Engineer: The target is cytochrome C from Arcobacteraceae: MKNLILIITIFVSSLFAESFSNNKADVAPVNNQLYIKECGSCHFPYQPGLLPAKAWNKMMVNLDNHFNSDASLNEANLQTLTKYLNDNSAEKNMQYKRSNRIVSSLGKNEIPDSISTTPYMIKKHKDIKKDLITQNEVKGLFNCMACHKTADKGIYGERDINIPNFGRWKN
The starting design is a 73-residue minibinder: SEFADENVSDDELIEAGRRVREQLEAAGEDDDSPDDDLAGDVGLAVNYLESPDTGPEKQAAARMYLRQVLAAQ

Modelled complex:
């Protein structure tokens, strides 16, 4: 019985292992040039796998007031990029670590307003002193690249963090 | 174990799977811990089972996985 359970556990884990083991990226990288051009002009183009489709849809219908900025798109680009975001949203990419954690942290009916306000992201950043987040070199949690040097590649590992005026987060 | 029984509904497997995932996440100390990796696999199985678009083969595998993981608790 004990040996049978161990054998079954190993076999079943192997069926899912390929979902996580073949990937250094924590989130699926951005692979859409229109998205990079249109959504990457003011900040790095966040991976679609960092929010669920419902949060992206809410954001895309309010681009004329996108965090107090007008980021409006023409209708053709709006439709194209809304589809791209929906096809690649967090719940479509649960094999990626960060997408899995973000979706798992959300309540049944919860639609987050931003990546940084998801419960998972709040938890991961709760121990970072506020003045490290608000400093001029960072300006806020929206600026992932200020600390996560490989965020544009979907790599958010703690060993790859270097916080301005602090240094490495983990050694 | 109650989760080895084929009479356990998908909704019961989903709810129990979420609970186990949360426990494994709390036990994991960093992003590379075995408990964090197992939490990810449980989360993937829960997602497959609760998503109609996943298809019957992946849902059957997820159901089998969740029954075995939960029965080992």
């Amino acid at each position: 019985m004990k040996n049978l359970i161990l054998i079954i556990t190993i076999f079943v884990s192997s069926l899912f292992a390929e979902s996580f083991s073949n990937n250094k990226a924590d989130v699926a990288p951005v692979n859409n040039q229109l998205y990079i051009k249109e959504c990457g002009s003011c900040h790095f183009p966040y991976q679609p796998g960092l929010l669920p489709a419902k949060a992206w849809n809410k954001m895309m219908v309010n681009l004329d007031n996108h965090f107090n900025s007008d980021a409006s798109l023409n209708e053709a680009n709006l439709q194209t990029l809304t589809k791209y975001l929906n096809d690649n949203s967090a719940e479509k990419n649960m094999q990626y670590k960060r997408s899995n954690r973000i979706v798992s942290s959300l309540g049944k009916n919860e639609i987050p307003d931003s990546i940084s306000t998801t419960p998972y992201m709040i938890k991961k950043h709760k121990d970072i002193k506020k003045d490290l987040i608000t400093q001029n070199e960072v300006k806020g949690l929206f600026n992932c690249m200020a600390c996560h040097k490989t965020a544009d590649k979907g790599i958010y590992g703690e060993r790859d963090i270097n916080i301005p005026n602090f240094g490495r987060w983990k050694n | 174990s109650e989760f080895a029984d084929e009479n356990v509904s998908d909704d019961e497997l989903i709810e129990a799977g979420r609970r186990v995932r949360e426990q494994l996440e709390a036990a994991g100390e960093d992003d590379d811990s075995p408990d964090d990796d197992l939490a990810g696999d449980v989360g993937l199985a829960v997602n497959y089972l609760e998503s109609p678009d996943t298809g019957p083969e992946k849902q059957a595998a997820a159901r089998m996985y969740l029954r075995q993981v939960l029965a080992a608790q």
How does it sit on the target?

Analyst: It has three helices, but no placement on the target that can be trusted. All the structures and outcomes we discuss come from computation, not measurement.

Engineer: How does binding shift, if at all, with E25W in the binder?

Analyst: It shows no real predicted shift. Glu25 in helix 1 trades its negative charge for a large aromatic ring, but the pose is uncertain either way, so there are no contacts to compare. The start remains the working design.

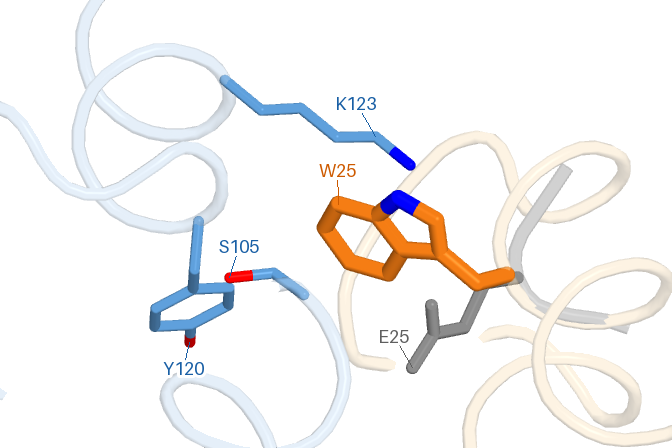
E25W near target Ser105, Tyr120 and Lys123, with the old side chain gray, the new one orange and target residues blue. Here and below, any dashes link polar atoms that lie close in one sampled model; the text follows the consensus of the predictions, so the two can differ.

Engineer: Does S51M sacrifice binding strength?

Analyst: No, predicted strength improves. With Ser51 in this loop the binder has no settled pose, whereas Met51 rests against target Glu91 and Met94. The longer, nonpolar side chain probably supplies an anchor that serine cannot. S51M joins the working design.

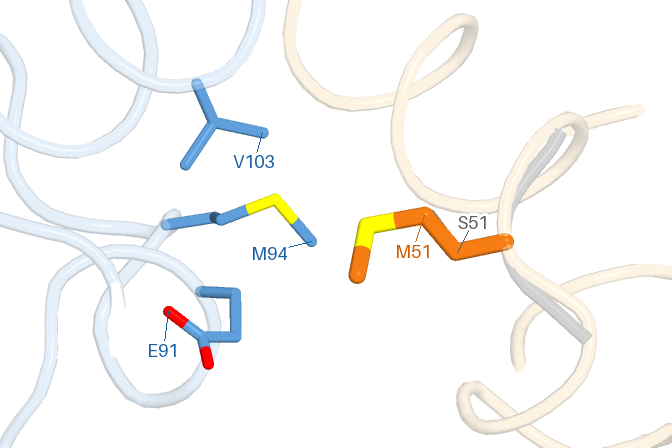
S51M near target Glu91, Met94 and Val103.

Engineer: Describe the binding consequence of Q68M.

Analyst: Decline, as predicted. Gln68 in helix 3 only grazes target Val12, and with methionine the pose becomes uncertain. A nonpolar side chain might seem a good partner for valine, so that light contact doesn't explain the loss. Gln68 stays.

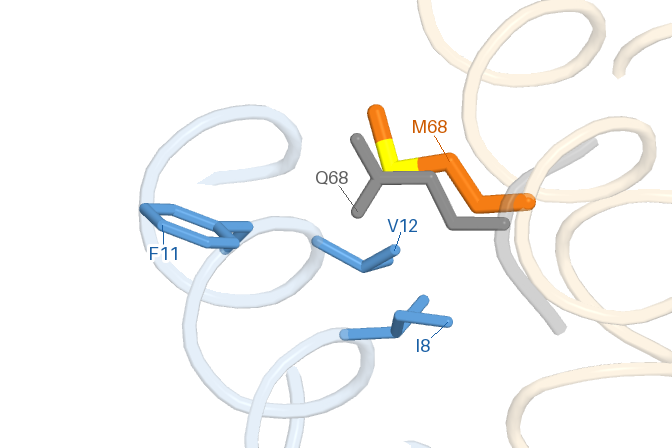
Q68M near target Ile8, Phe11 and Val12.

Engineer: Does M64E improve binding, or is it a liability?

Analyst: It improves predicted binding. Met64 in helix 3 just brushes target Leu15, and Glu64 has no consistent partner. Elsewhere, binder Arg21 gains contact with target Ser104 and binder Ala72 with target Ile5, while binder Asp30 loses its salt bridge to target Arg159. The benefit may therefore be indirect, through a change in how the binder sits. The working design is now S51M/M64E.

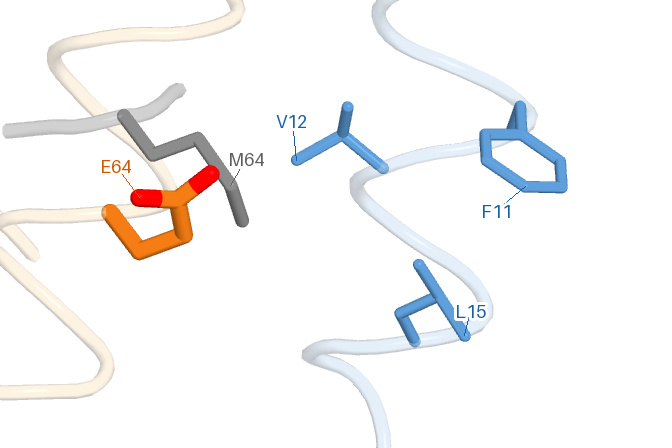
M64E near target Phe11, Val12 and Leu15.

Engineer: Which way, if any, does binding move with E25R?

Analyst: Sharply downward, in the prediction. In the working design, binder Glu25 forms a salt bridge with target Lys123. Arginine would put one positive charge against another, a likely reason the pose is no longer reliable. Glu25 is kept.

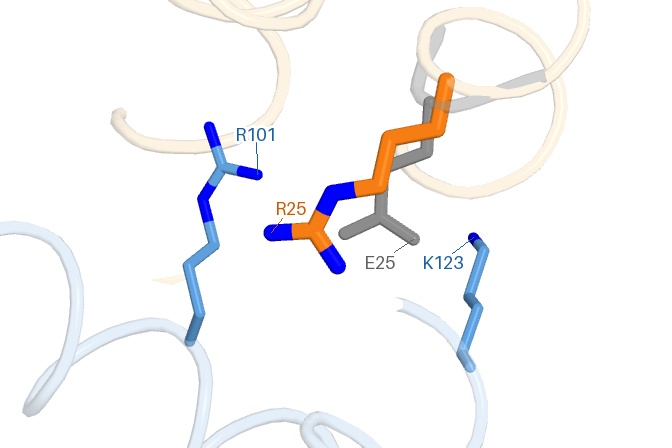
E25R near target Arg101 and Lys123.

Engineer: Does G43Q cost any binding strength?

Analyst: Yes, a great deal of predicted strength. Gly43 in helix 2 lightly touches target Asn100 and Ser104, and with glutamine there is no clear placement. Having no side chain may be what lets the helix come close here, so the glycine stays.

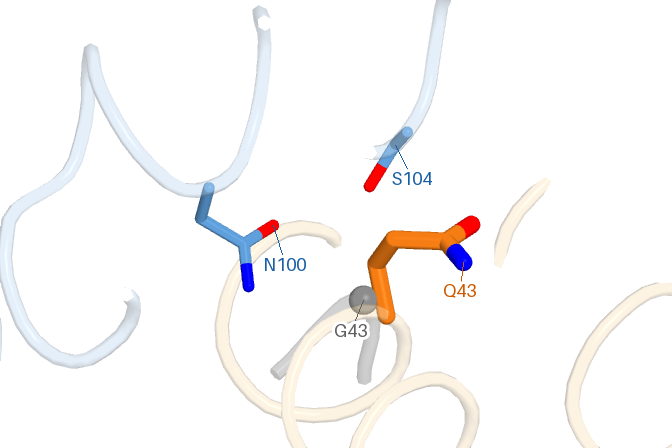
G43Q near target Asn100 and Ser104.

Engineer: What does L44P do to binding?

Analyst: Decline, and the predicted fall is steep. Leu44 in helix 2 nestles against target Phe20, Met94 and Asn100, while the proline variant has no dependable pose. Proline offers less nonpolar reach and lacks the backbone hydrogen-bond donor that a helix uses, so both packing and helix shape may suffer. Leu44 remains.

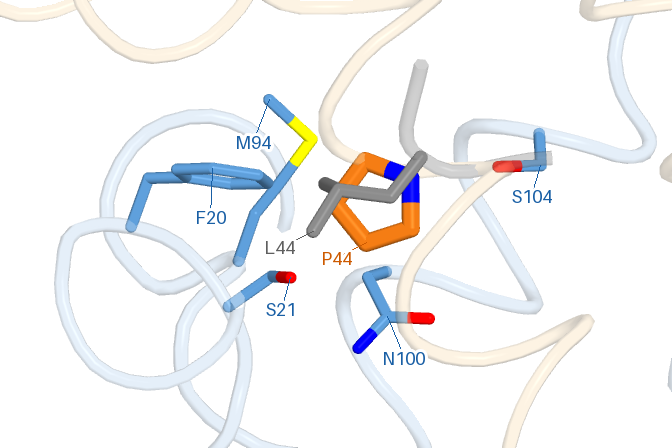
L44P near target Phe20, Met94 and Asn100.

Engineer: Is D30N a help to binding, or a liability?

Analyst: It's predicted to be a serious liability. Asp30, in a binder loop, lies near the similarly charged target Glu158. Neutral asparagine ought to ease that repulsion, yet the pose becomes uncertain. The contacts don't account for this result, and the change is dropped.

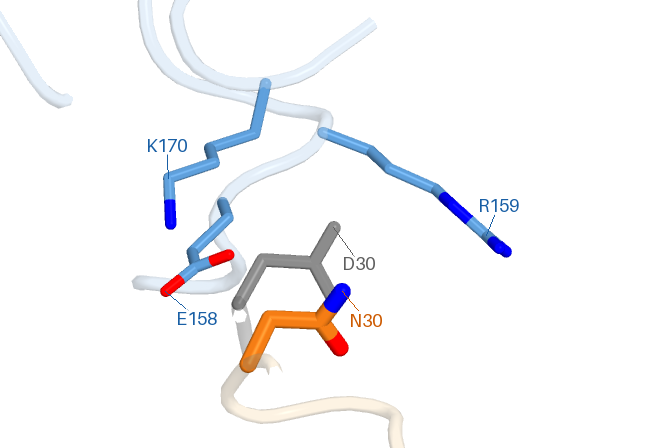
D30N near target Glu158, Arg159 and Lys170.

Engineer: Can you tell me whether binding shifts with N47M?

Analyst: Predicted binding shifts far downward. Asn47 in helix 2 lies against target Met94 and hydrogen-bonds to target Ser104 and Asn100, including the latter's backbone. Methionine cannot reproduce that polar network, which probably explains why the variant finds no firm placement. The working design is unchanged.

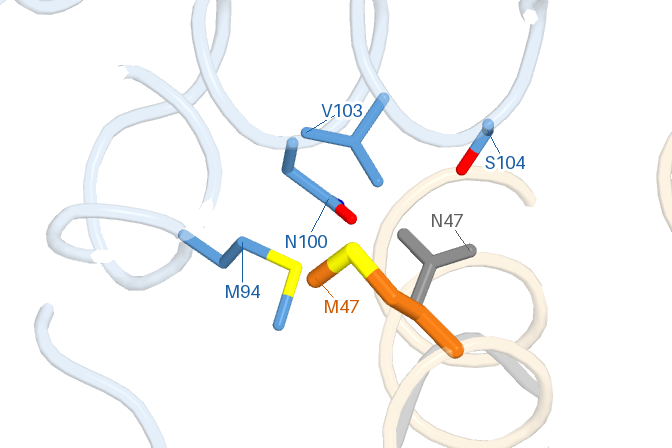
N47M near target Met94, Asn100, Val103 and Ser104.

Engineer: Does N47S give up binding strength?

Analyst: Yes, computed strength falls. Binder Ser47 keeps the contact with target Met94 and a hydrogen bond to Asn100, but loses the bonds to that residue's backbone and to Ser104. Binder Arg21 switches from packing against target Ser104 to hydrogen-bonding with it and Asn100, and comes near the target's positive Arg101. The salt bridges from binder Glu25 to target Lys123 and from binder Asp31 to target Lys97 disappear. Serine seems polar enough to do part of the job but too short for all of it, so Asn47 stays.

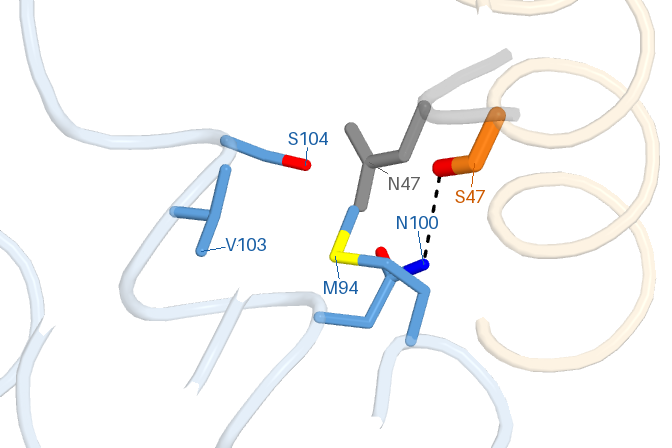
N47S near target Met94, Asn100, Val103 and Ser104.

Engineer: Give me a verdict on the effect of E25A on binding.

Analyst: Decline, by a wide predicted margin. Alanine cannot make binder Glu25's salt bridge to target Lys123, and the pose is left in doubt. Together with E25R, this suggests that losing the acid is costly even without added repulsion. E25W may have been neutral because the starting design had no established bridge to lose. Glu25 is retained.

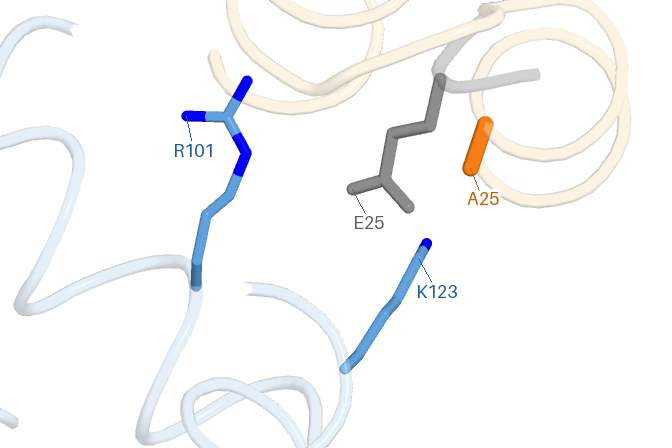
E25A near target Arg101 and Lys123.

Engineer: Does G43W improve binding, or work against it?

Analyst: It works heavily against predicted binding. Binder Gly43's light touch on target Asn100 and Ser104 gives way to an unresolved pose. Polar glutamine and aromatic tryptophan fare alike, which points to a lack of room. The change is set aside.

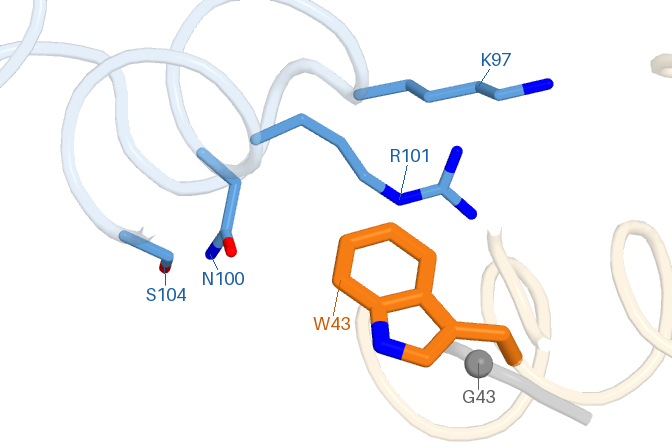
G43W near target Lys97, Asn100, Arg101 and Ser104.

Engineer: What shift in binding, if any, comes with Q68I?

Analyst: A large downward one is predicted. In the working design, binder Gln68 now sits against target Val12, and isoleucine leaves no reliable pose. Both nonpolar replacements do worse, so glutamine's polarity may matter, and isoleucine's branching near the backbone could also suit the helix less well. The contact alone doesn't settle the cause. Gln68 remains.

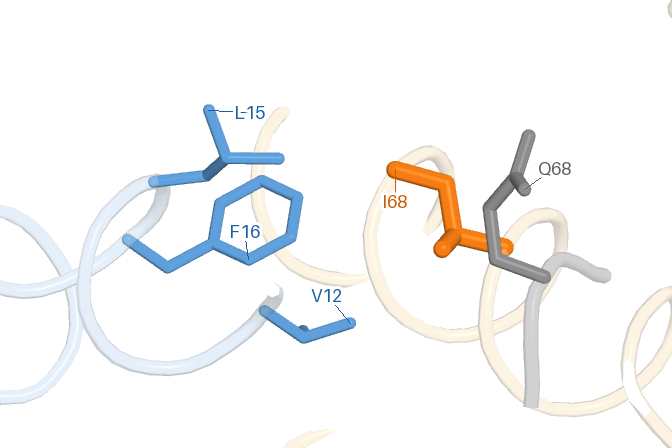
Q68I near target Val12, Leu15 and Phe16.

Engineer: Is binding strength sacrificed with D36V?

Analyst: Yes, modelled strength drops sharply. Asp36 in helix 2 forms salt bridges with target Lys97 and Arg101, and its backbone hydrogen-bonds to that arginine. With valine, the placement is uncertain, probably because these positive residues lose a shared negative partner. Asp36 is kept.

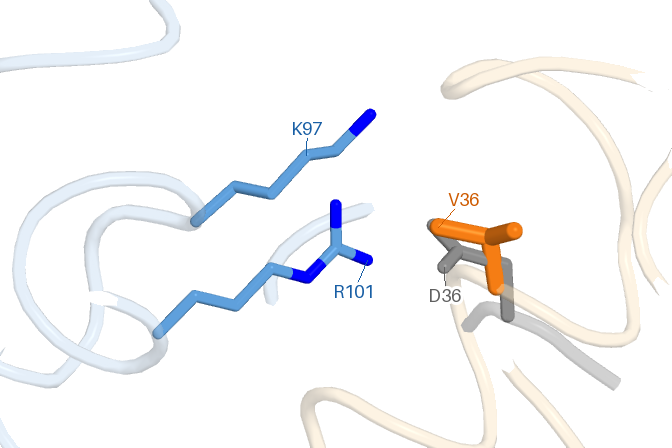
D36V near target Lys97 and Arg101.

Engineer: Sum up the binding consequence of Y65T.

Analyst: Improvement, and a large one in the prediction. Tyr65 in helix 3 lies against target Val12, Ser13 and Phe16, and threonine keeps Val12 and Phe16 while letting go of Ser13. Binder Leu38 now meets target Val12 and binder Asp30 gains a salt bridge to target Lys170, though binder Ala72 leaves target Ile5. The smaller side chain may let this target helix settle more snugly against the binder. Y65T is carried forward.

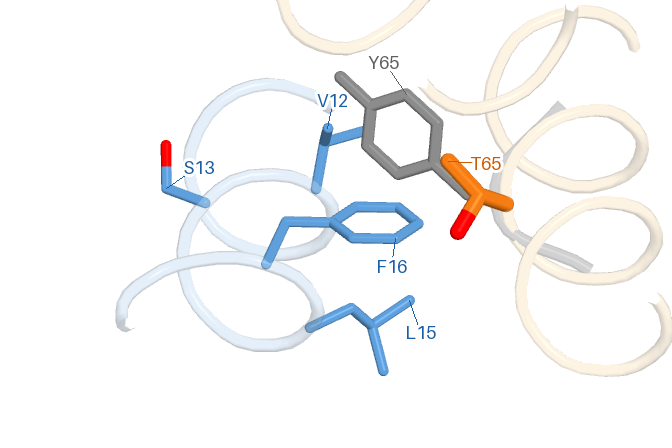
Y65T near target Val12, Ser13, Leu15 and Phe16.

Engineer: Does L44F benefit binding, or is it a liability?

Analyst: It's a major predicted liability. Binder Leu44 now contacts target Phe16 as well as Phe20, Met94 and Asn100, and the phenylalanine variant has no convincing pose. The ring is also nonpolar, but broader and more rigid, so the site seems to depend on leucine's shape. Leu44 stays.

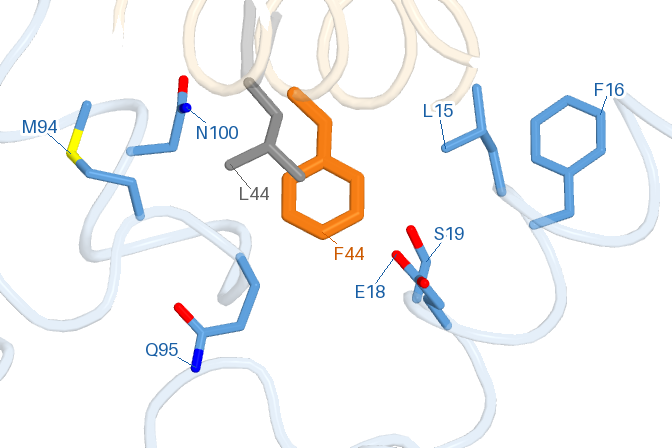
L44F near target Phe16, Met94 and Asn100.

Engineer: Which design ranks best overall?

Analyst: S51M/M64E/Y65T, which ranks far above the start and has a well-defined predicted interface. Its sequence is: SEFADENVSDDELIEAGRRVREQLEAAGEDDDSPDDDLAGDVGLAVNYLEMPDTGPEKQAAARETLRQVLAAQ

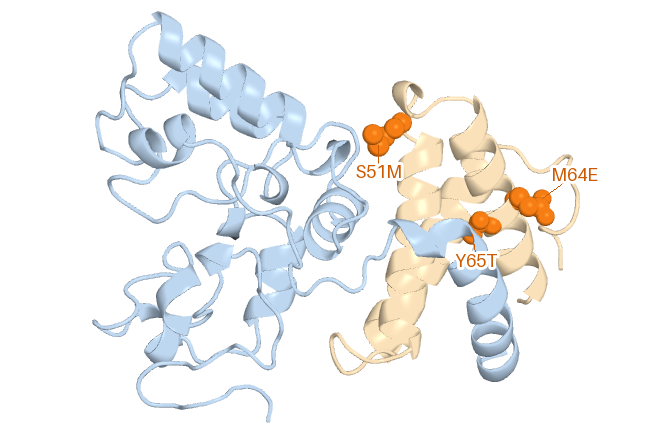
The whole final complex, with the target pale blue, the binder pale orange and the side chains changed by S51M/M64E/Y65T as orange spheres.

Engineer: What does this target want from a binder?

Analyst: The predictions favor closely fitted nonpolar packing. Binder Leu44 and Tyr48 cover target Phe16 and Met94, and binder Met51 extends that patch to target Glu91. Along the target helix running through Ile5, Ile8, Val12 and Phe16, the binder offers Leu24, Leu38, Val69, Ala72 and a compact Thr65. Glutamate is preferred to methionine at binder position 64, despite having no steady contact.

They also favor specific polar partners. Binder Asn47 hydrogen-bonds to target Asn100 and Ser104, with binder Gly43 apparently leaving room nearby. The binder's acids pair with the target's basic residues: Glu25 with Lys123, Asp36 with Lys97 and Arg101, and the loop of Asp30, Asp31 and Asp32 with Lys97, Arg98, Lys124, Arg159 and Lys170.

On the binder, the predictions argue against removing the acids at 25, 30 or 36, adding bulk at 43, putting proline or phenylalanine at 44, exchanging Asn47 for methionine or serine, and making position 68 nonpolar.